Researcher: The target is the PAH domain of human paired amphipathic helix protein Sin3a: SKHGGGTESLFFDKVRKALRSAEAYENFLRCLVIFNQEVISRAELVQLVSPFLGKFPELFNWFKNFLGYK

The starting antibody Fv, numbered sequentially along each chain, is: VH: QVQLQQSGPRLVRPSQTLSLTCAISGDSVSSTNSAWSWIRQSPSRGLEWLGRTFLRKGWYDDYAVSVKSRITVNPDTSRNQFTLQLNSVTPEDTALYYCARSYSTDNKGTYAFDYWGQGTLVTVSS VL: QSALTQPASVSGSPGQSITISCTGTSSNIGGYNYISWYQQHPDKAPKVLLYEVSTRASGVSSRFSGSKSGNTASLTISGLQAEDQADYHCSSLDLPLQIVFGGGTKLTVL

A model of the two together, with the target as the first chain:
């Protein structure tokens, strides 16, 4: 769909499958929760999710672009 | 100049609650650039981070997995201090306890402790 | 059973260089640059030397330097002096938002 909700949902589904661990996926989501609560900066979020997404360059690049991170 | 001054009892009986206080001067416990931690040290385990409290949009706590079920770290803005409560202590909780600050000007979490209290040796024994 | 492994002791003579290692896993040292080093003299609280791998804290001599490669961080002390005799601790962020320390290294200046 050209409506953004489907694209974001697809991303999270791909990450969940790529990580192959419910614990890893929950830890990844926790990083997002504390970012949304303004506990950490955008730059820190990118660093904190690196162990989860770093092995998946396409997913990581999508995530950085979604955040507007440069 | 930031200083952290600790107080609290040095002897605690097993099954009781260990309570310590860390008074802050030269900074505010409610500073949104800082986070406030408790760390302990023993010969068998070395340095061990226990938990922290800090203010951003609201008050947040993070606790070490090993003590998460027993620990509370509370800020006290009126006295500019923060406290440690560790419930149901055993002799394994005998250690030198430190409070410490971590600080960042750009709301990045640094995980480095730039100021430490003087340390309080707490013995858990009958 | 510290999360990060350091040698129990190292030694060196005045004027020499020594290196203290700190080995972890991809969930801490390997995955993050939130790595710090502390010096602790007897009966004193730890004092931060380095943070974010290699950044010296204010007032810390340029004789102290840090690096990492893979899952191992290193503290190097050059021009060893008698007052460098102390315990040295490493720390790192560990997933998720935990902070872990090494077991400590006793440096003896001969």
């Amino acid at each position: 769909s050209k409506h953004g909700g489907g694209t974001e949902s697809l991303f999270f589904d791909k990450v969940r499958k790529a990580l192959r661990s419910a614990e890893a996926y929950e830890n990844f989501l926790r990083c997002l929760v504390i970012f949304n609560q303004e506990v950490i900066s955008r730059a820190e979020l990118v660093q904190l999710v690196s162990p989860f997404l770093g092995k998946f360059p396409e997913l990581f690049n999508w995530f950085k672009n979604f955040l507007g991170y440069k | 100049q930031v200083q952290l001054q600790q107080s609290g009892p040095r002897l605690v009986r097993p099954s009781q609650t260990l309570s310590l206080t860390c008074a802050i001067s030269g900074d505010s416990v409610s500073s949104t650039n800082s986070a406030w931690s408790w760390i302990r040290q023993s010969p068998s385990r070395g340095l061990e981070w226990l938990g922290r409290t800090f203010l951003r949009k609201g008050w947040y706590d993070d606790y070490a997995v090993s003590v998460k079920s027993r620990i509370t770290v509370n800020p006290d803005t009126s006295r500019n201090q923060f406290t440690l409560q560790l419930n149901s202590v055993t002799p394994e909780d005998t250690a030198l306890y430190y409070c410490a600050r971590s600080y960042s000007t750009d709301n990045k979490g640094t995980y480095a402790f730039d100021y430490w209290g003087q340390g309080t040796l707490v013995t858990v024994s009958s | 059973q510290s999360a990060l492994t350091q040698p129990a002791s190292v030694s060196g003579s005045p004027g020499q260089s020594i290196t203290i290692s700190c080995t972890g896993t991809s969930s801490n040292i390997g995955g993050y640059n939130y790595i710090s080093w502390y010096q602790q003299h007897p009966d004193k609280a730890p004092k931060v030397l380095l943070y974010e791998v290699s950044t010296r804290a204010s007032g810390v001599s340029s004789r102290f330097s840090g690096s990492k490669s893979g899952n191992t961080a290193s503290l190097t002390i050059s021009g060893l002096q008698a007052e460098d005799q102390a315990d040295y601790h490493c720390s790192s962020l560990d997933l998720p938002l935990q902070i872990v320390f090494g077991g400590g290294t006793k440096l003896t200046v001969l």

Modeller: All structures and binding outcomes here are computed predictions, with no measurements behind them.

Researcher: The first candidate combines heavy-chain S104Y and K108S with light-chain P96G. The start has no reliable pose to show their earlier contacts. Is my colleague right to expect poorer binding?

Modeller: No, predicted binding improves, and this becomes the parent sequence. Heavy-chain Y104 lies against target V39 and I40 and hydrogen-bonds to the backbone of V39 and S41. Heavy-chain S108 grazes target E44, and light-chain G96 grazes target N27 and R30. No single change can take the credit.

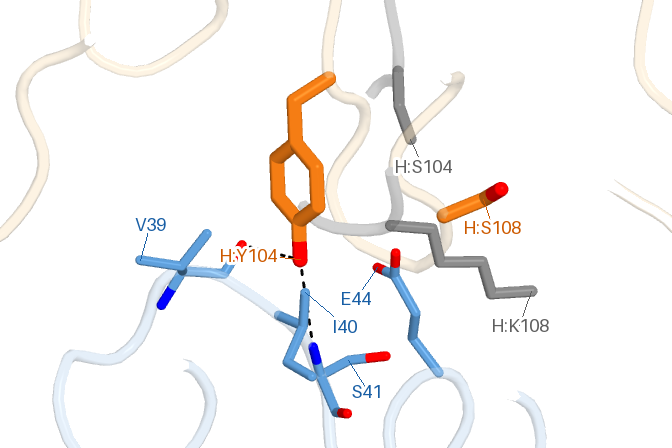
Heavy-chain S104Y and K108S, with old side chains gray, new ones orange, and target V39, I40, S41 and E44 blue. Each close-up shows one of several predicted models, with close polar atoms joined by dashes; a bond that most other predictions lack is treated as absent in the text.

Researcher: Would heavy-chain N107D with light-chain G31A strengthen the grip? The asparagine only brushes target S41, and the glycine target Q47 and P51.

Modeller: Yes, greatly in the prediction, and both carry forward. Heavy-chain D107 hydrogen-bonds through its backbone to target S41, and light-chain A31 rests on target P51. Light-chain Y34 gains a hydrogen bond to target Q47, while heavy-chain K57 loses its salt bridge to target E38. Either change may seat its loop better.

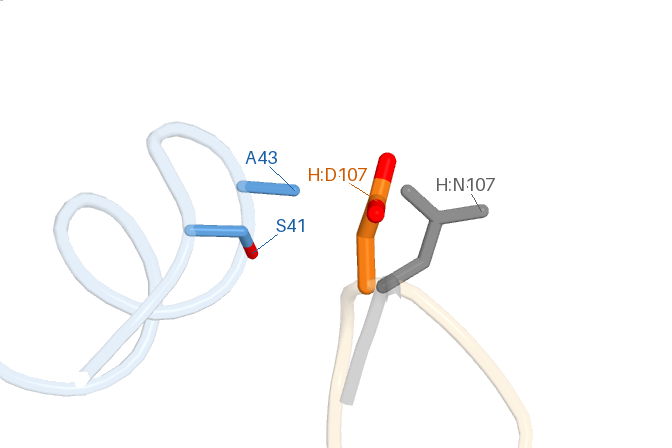
Heavy-chain N107D near target S41 and A43.

Researcher: Would light-chain L95G bind better or worse? This CDR-L3 leucine sits against target P51 and F52.

Modeller: Far worse, by prediction, so leucine stays. No dependable pose emerges. Glycine probably removes hydrophobic cover from this helical patch and loosens the loop.

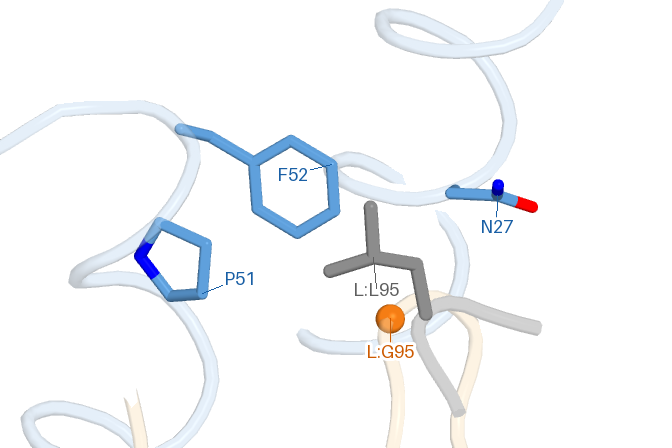
Light-chain L95G with target N27, P51 and F52.

Researcher: Up, down or flat for light-chain A31L, replacing the CDR-L1 alanine on target P51?

Modeller: Predicted binding goes sharply down, and alanine remains. The complex cannot be placed reliably, but leucine may be too bulky here.

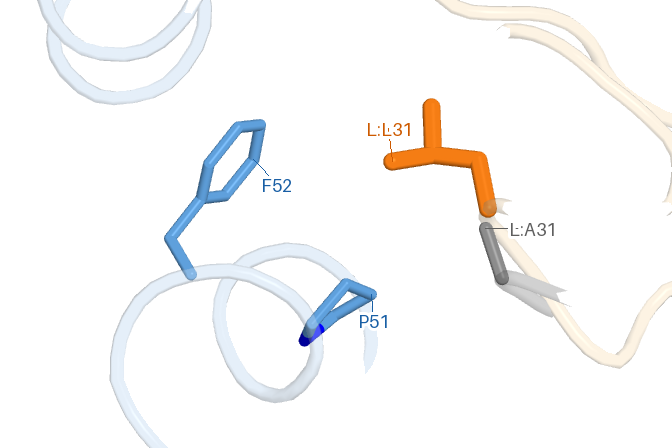
Light-chain A31L beside target P51 and F52.

Researcher: Heavy-chain Y60D replaces a CDR-H2 ring lying against target Q37 and V39. Does it bind more poorly, as my colleague thinks?

Modeller: Yes, far more poorly in the model, so it is dropped. Aspartate makes no lasting target contact, although heavy-chain K57 regains target E38 and heavy-chain Y104 engages target V39. Lost packing and added negative charge near an acidic loop may both hurt.

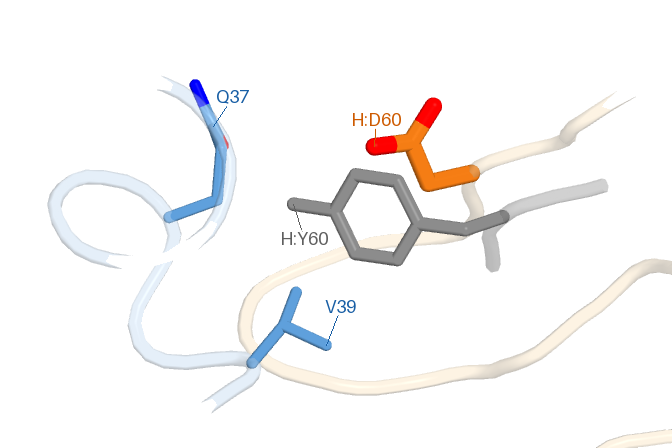
Heavy-chain Y60D with target Q37 and V39.

Researcher: Would light-chain Y32M tighten binding? This CDR-L1 tyrosine nestles against target L48 and P51 and hydrogen-bonds to the L48 backbone.

Modeller: No, the predicted grip is much weaker, and the parent sequence stands. No trustworthy pose remains, plausibly because methionine supplies neither the flat ring nor the hydroxyl.

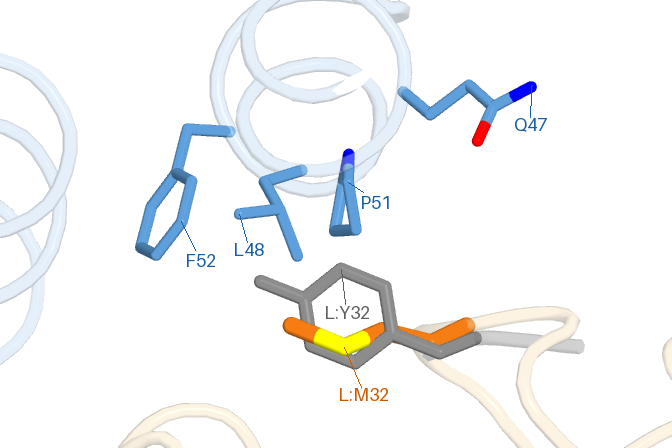
Light-chain Y32M with target Q47, L48, P51 and F52.

Researcher: Consider heavy-chain T32S and D107G with light-chain Y32F. The CDR-H1 threonine has no stable contact, the aspartate's backbone bonds to target S41, and the tyrosine holds target L48 and P51. Better or worse?

Modeller: Worse, as computed, so none is kept. Light-chain F32 preserves the packing but lacks the hydrogen-bonding hydroxyl. Heavy-chain G107 only skims target S41, A43 and E44, and heavy-chain S32 stays unengaged. Light-chain Y34 also loses its bond to target Q47. The missing hydrogen bonds may explain this combined result.

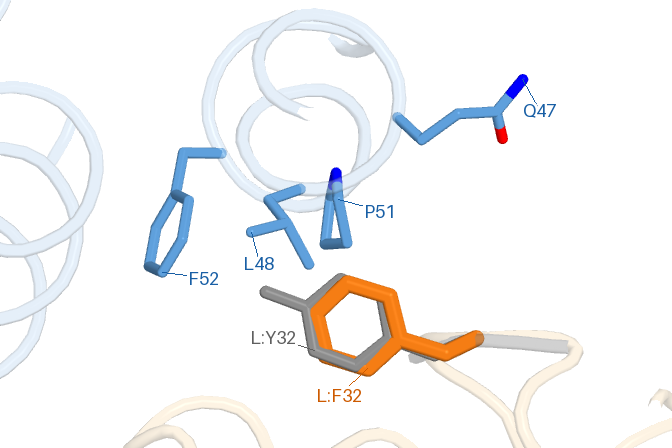
Light-chain Y32F with target Q47, L48, P51 and F52.

Researcher: Heavy-chain S108K restores the CDR-H3 lysine where serine grazes target S41, E44 and Q47. Up, down or flat?

Modeller: Up in predicted binding, giving a new parent sequence. The lysine only brushes target E44 and Q47. Heavy-chain K57 recovers its salt bridge to target E38, while heavy-chain Y60 leaves target Q37. Positive charge may suit this acidic neighbourhood.

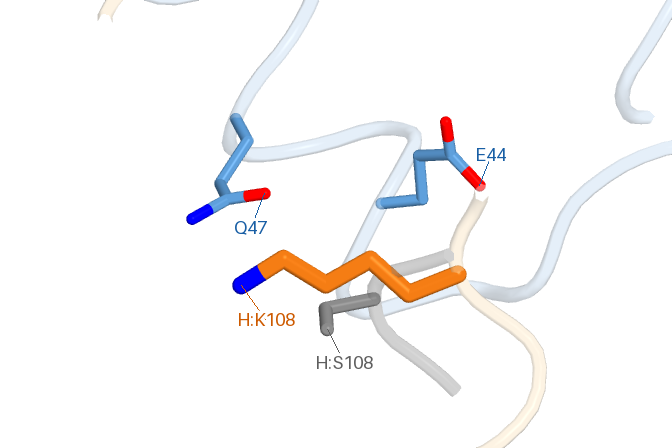
Heavy-chain S108K near target E44 and Q47.

Researcher: My colleague expects poorer binding from heavy-chain Y104S, where the CDR-H3 tyrosine now just grazes target E44. Do you agree?

Modeller: No, predicted binding is comparable, and the parent sequence keeps tyrosine. Serine makes no steady contact. Hydrogen bonds to target S41 and Q47 disappear elsewhere, while heavy-chain Y60 returns to target Q37. The replaced ring seems to add little in this setting.

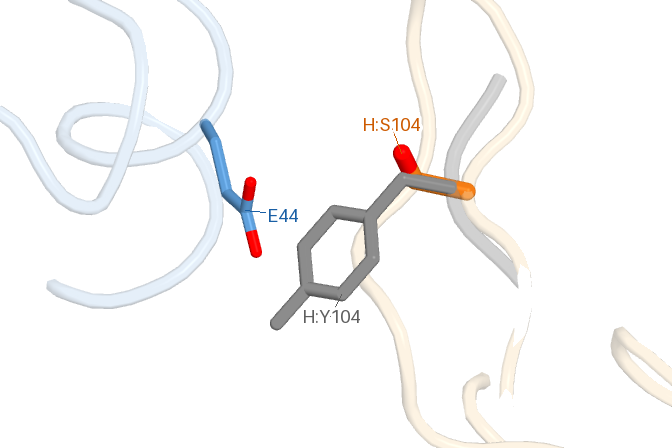
Heavy-chain Y104S near target E44.

Researcher: Would heavy-chain D107G with light-chain Y32F and L95Q strengthen binding? The old residues contact target S41, L48 with P51, and P51 with F52, respectively.

Modeller: No, modelled binding weakens greatly, so all are discarded. Heavy-chain G107 keeps the backbone bond to target S41. Light-chain F32 still packs but loses its hydrogen bond, and light-chain Q95 retains only target F52. Polar glutamine may suit that hydrophobic patch poorly, though its effect is not isolated.

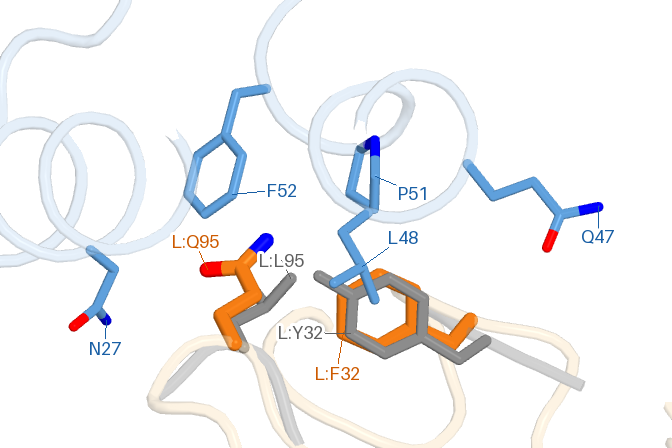
Light-chain Y32F and L95Q with target N27, Q47, L48, P51 and F52.

Researcher: Is heavy-chain F54L better or worse? This CDR-H2 phenylalanine rests on target V39.

Modeller: Better in the prediction, and it carries forward. Leucine still covers target V39. Heavy-chain R56 gains packing on target E38, and light-chain L97 on target I34. The heavy-chain K57 salt bridge and light-chain A31 packing are lost. A smaller hydrophobic side chain may let its neighbours settle differently.

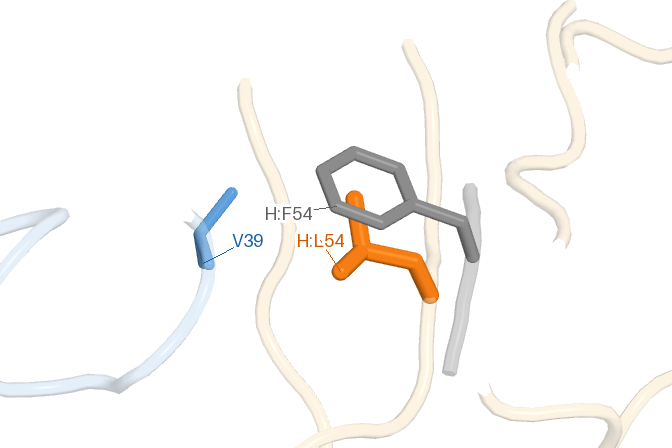
Heavy-chain F54L beside target V39.

Researcher: Up, down or flat for heavy-chain D107Q, at the CDR-H3 position whose backbone bonds to target S41?

Modeller: Computed binding goes up, making this the parent sequence. Glutamine packs against target I40 and S41, bonds backbone to backbone with S41, and hydrogen-bonds to the E38 backbone. Heavy-chain K57 gains a backbone bond with target Q37, though hydrogen bonds to target E44 and Q47 are lost elsewhere. A longer, neutral side chain probably fits this target loop better.

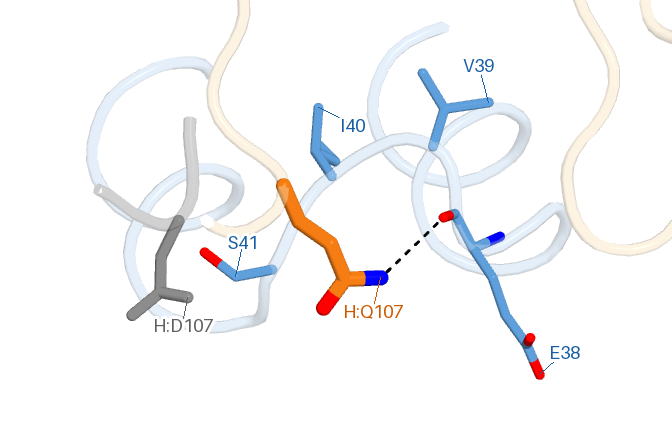
Heavy-chain D107Q with target E38, V39, I40 and S41.

Researcher: Take heavy-chain K57Y, D106T and Q107N. The lysine contacts target Q37 and E38, the aspartate brushes S41, and the glutamine holds E38, I40 and S41. Is my colleague right to expect weaker binding?

Modeller: Yes, it is predicted to be weaker, so none is retained. Heavy-chain Y57 keeps only target E38, heavy-chain T106 has no lasting contact, and heavy-chain N107 merely skims target S41 and E44. Heavy-chain L54 leaves target V39, and heavy-chain R56 trades packing for polar contacts. Looser packing on the target loop may be responsible.

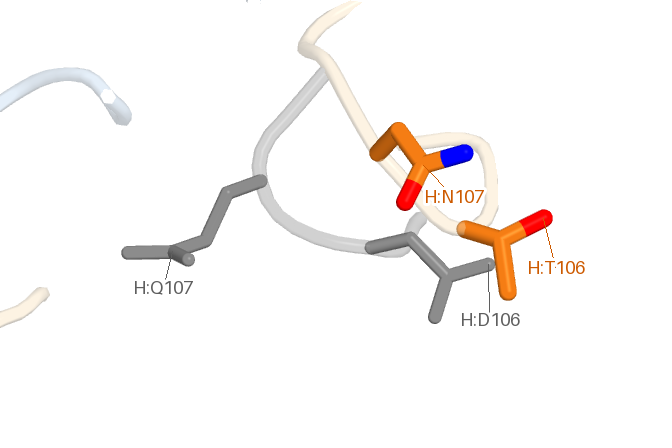
Heavy-chain Q107N and D106T, with the old binder overlaid on the new pose.

Researcher: Would heavy-chain R56H with light-chain Y32M improve the grip? The arginine lies against target E38 and V39, and the tyrosine holds target L48 and P51.

Modeller: No, predicted binding falls steeply, and both are rejected. There is no reliable pose. Light-chain Y32M already does comparable harm alone, so the histidine's role is unclear.

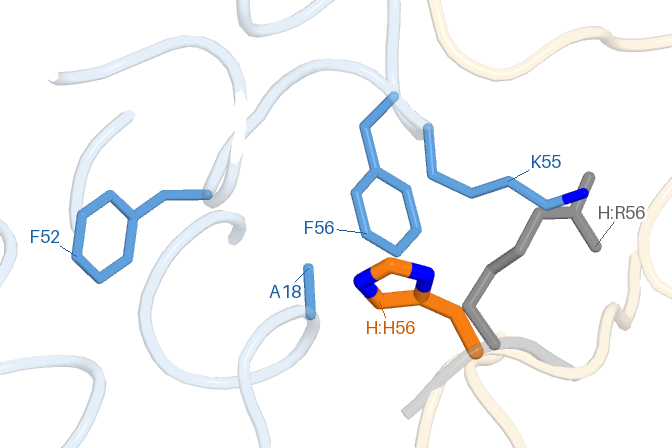
Heavy-chain R56H, with the old binder overlaid on the new pose, and target A18, F52, K55 and F56.

Researcher: Better or worse with heavy-chain Q107F, replacing the glutamine on target E38, I40 and S41?

Modeller: Neither; predicted binding is about the same, and glutamine stays. Phenylalanine loses the bond to target E38 but keeps the packing and the S41 backbone bond, which may matter more. New contacts from heavy-chain G58 and Y60 to target Q37 and V33 could also compensate.

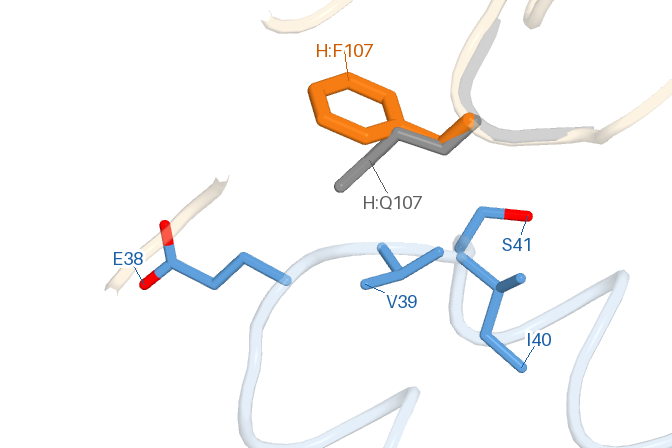
Heavy-chain Q107F with target E38, V39, I40 and S41.

Researcher: Heavy-chain K57R replaces a CDR-H2 lysine that lies on target Q37 and E38 and shares a backbone bond with Q37. Up, down or flat?

Modeller: Flat in the prediction, so lysine remains. Arginine packs against target E38 and forms a salt bridge with it, but releases Q37, which heavy-chain Y60 picks up. These exchanges may cancel.

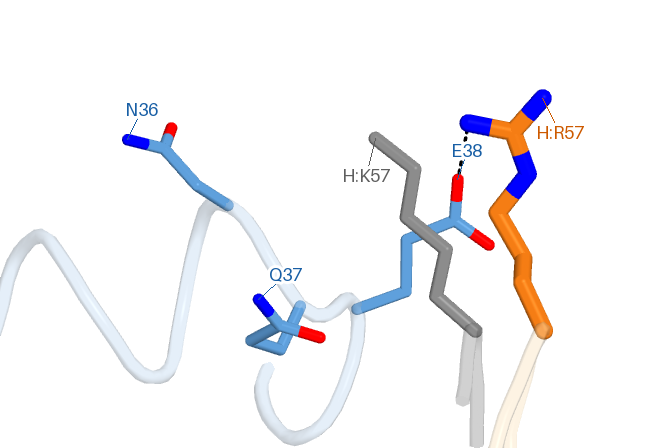
Heavy-chain K57R with target N36, Q37 and E38.

Researcher: Which candidate ranks highest overall?

Modeller: The one carrying heavy-chain F54L, S104Y and N107Q with light-chain G31A and P96G, relative to the start. It has a confidently modelled interface and far better predicted binding: VH: QVQLQQSGPRLVRPSQTLSLTCAISGDSVSSTNSAWSWIRQSPSRGLEWLGRTLLRKGWYDDYAVSVKSRITVNPDTSRNQFTLQLNSVTPEDTALYYCARSYYTDQKGTYAFDYWGQGTLVTVSS VL: QSALTQPASVSGSPGQSITISCTGTSSNIGAYNYISWYQQHPDKAPKVLLYEVSTRASGVSSRFSGSKSGNTASLTISGLQAEDQADYHCSSLDLGLQIVFGGGTKLTVL

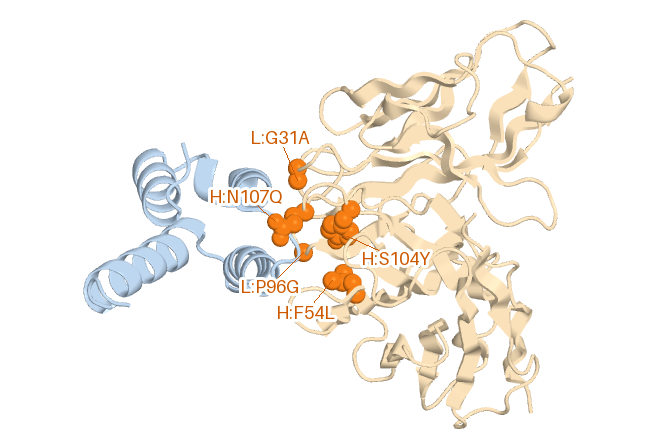
The final complex, with the target pale blue, the binder pale orange and side chains that differ from the start as orange spheres.

Researcher: What does this target want from a binder?

Modeller: The predictions favor holding two patches. On helical target L48, P51 and F52, they favor light-chain Y32, with its ring and probably its hydroxyl, hydrophobic light-chain L95, and a small residue at light-chain 31.

Along target Q37 to S41, they favor leucine over phenylalanine at heavy-chain 54, lysine or arginine at heavy-chain 57, and a sizeable neutral residue, glutamine or phenylalanine, at heavy-chain 107. Heavy-chain R56 adds packing there, heavy-chain Y60 and light-chain L97 cover target I34, and heavy-chain K108 is preferred to serine near target E44.

They argue against aspartate at heavy-chain 60 and, at light-chain positions, leucine at 31, methionine at 32 and glycine at 95.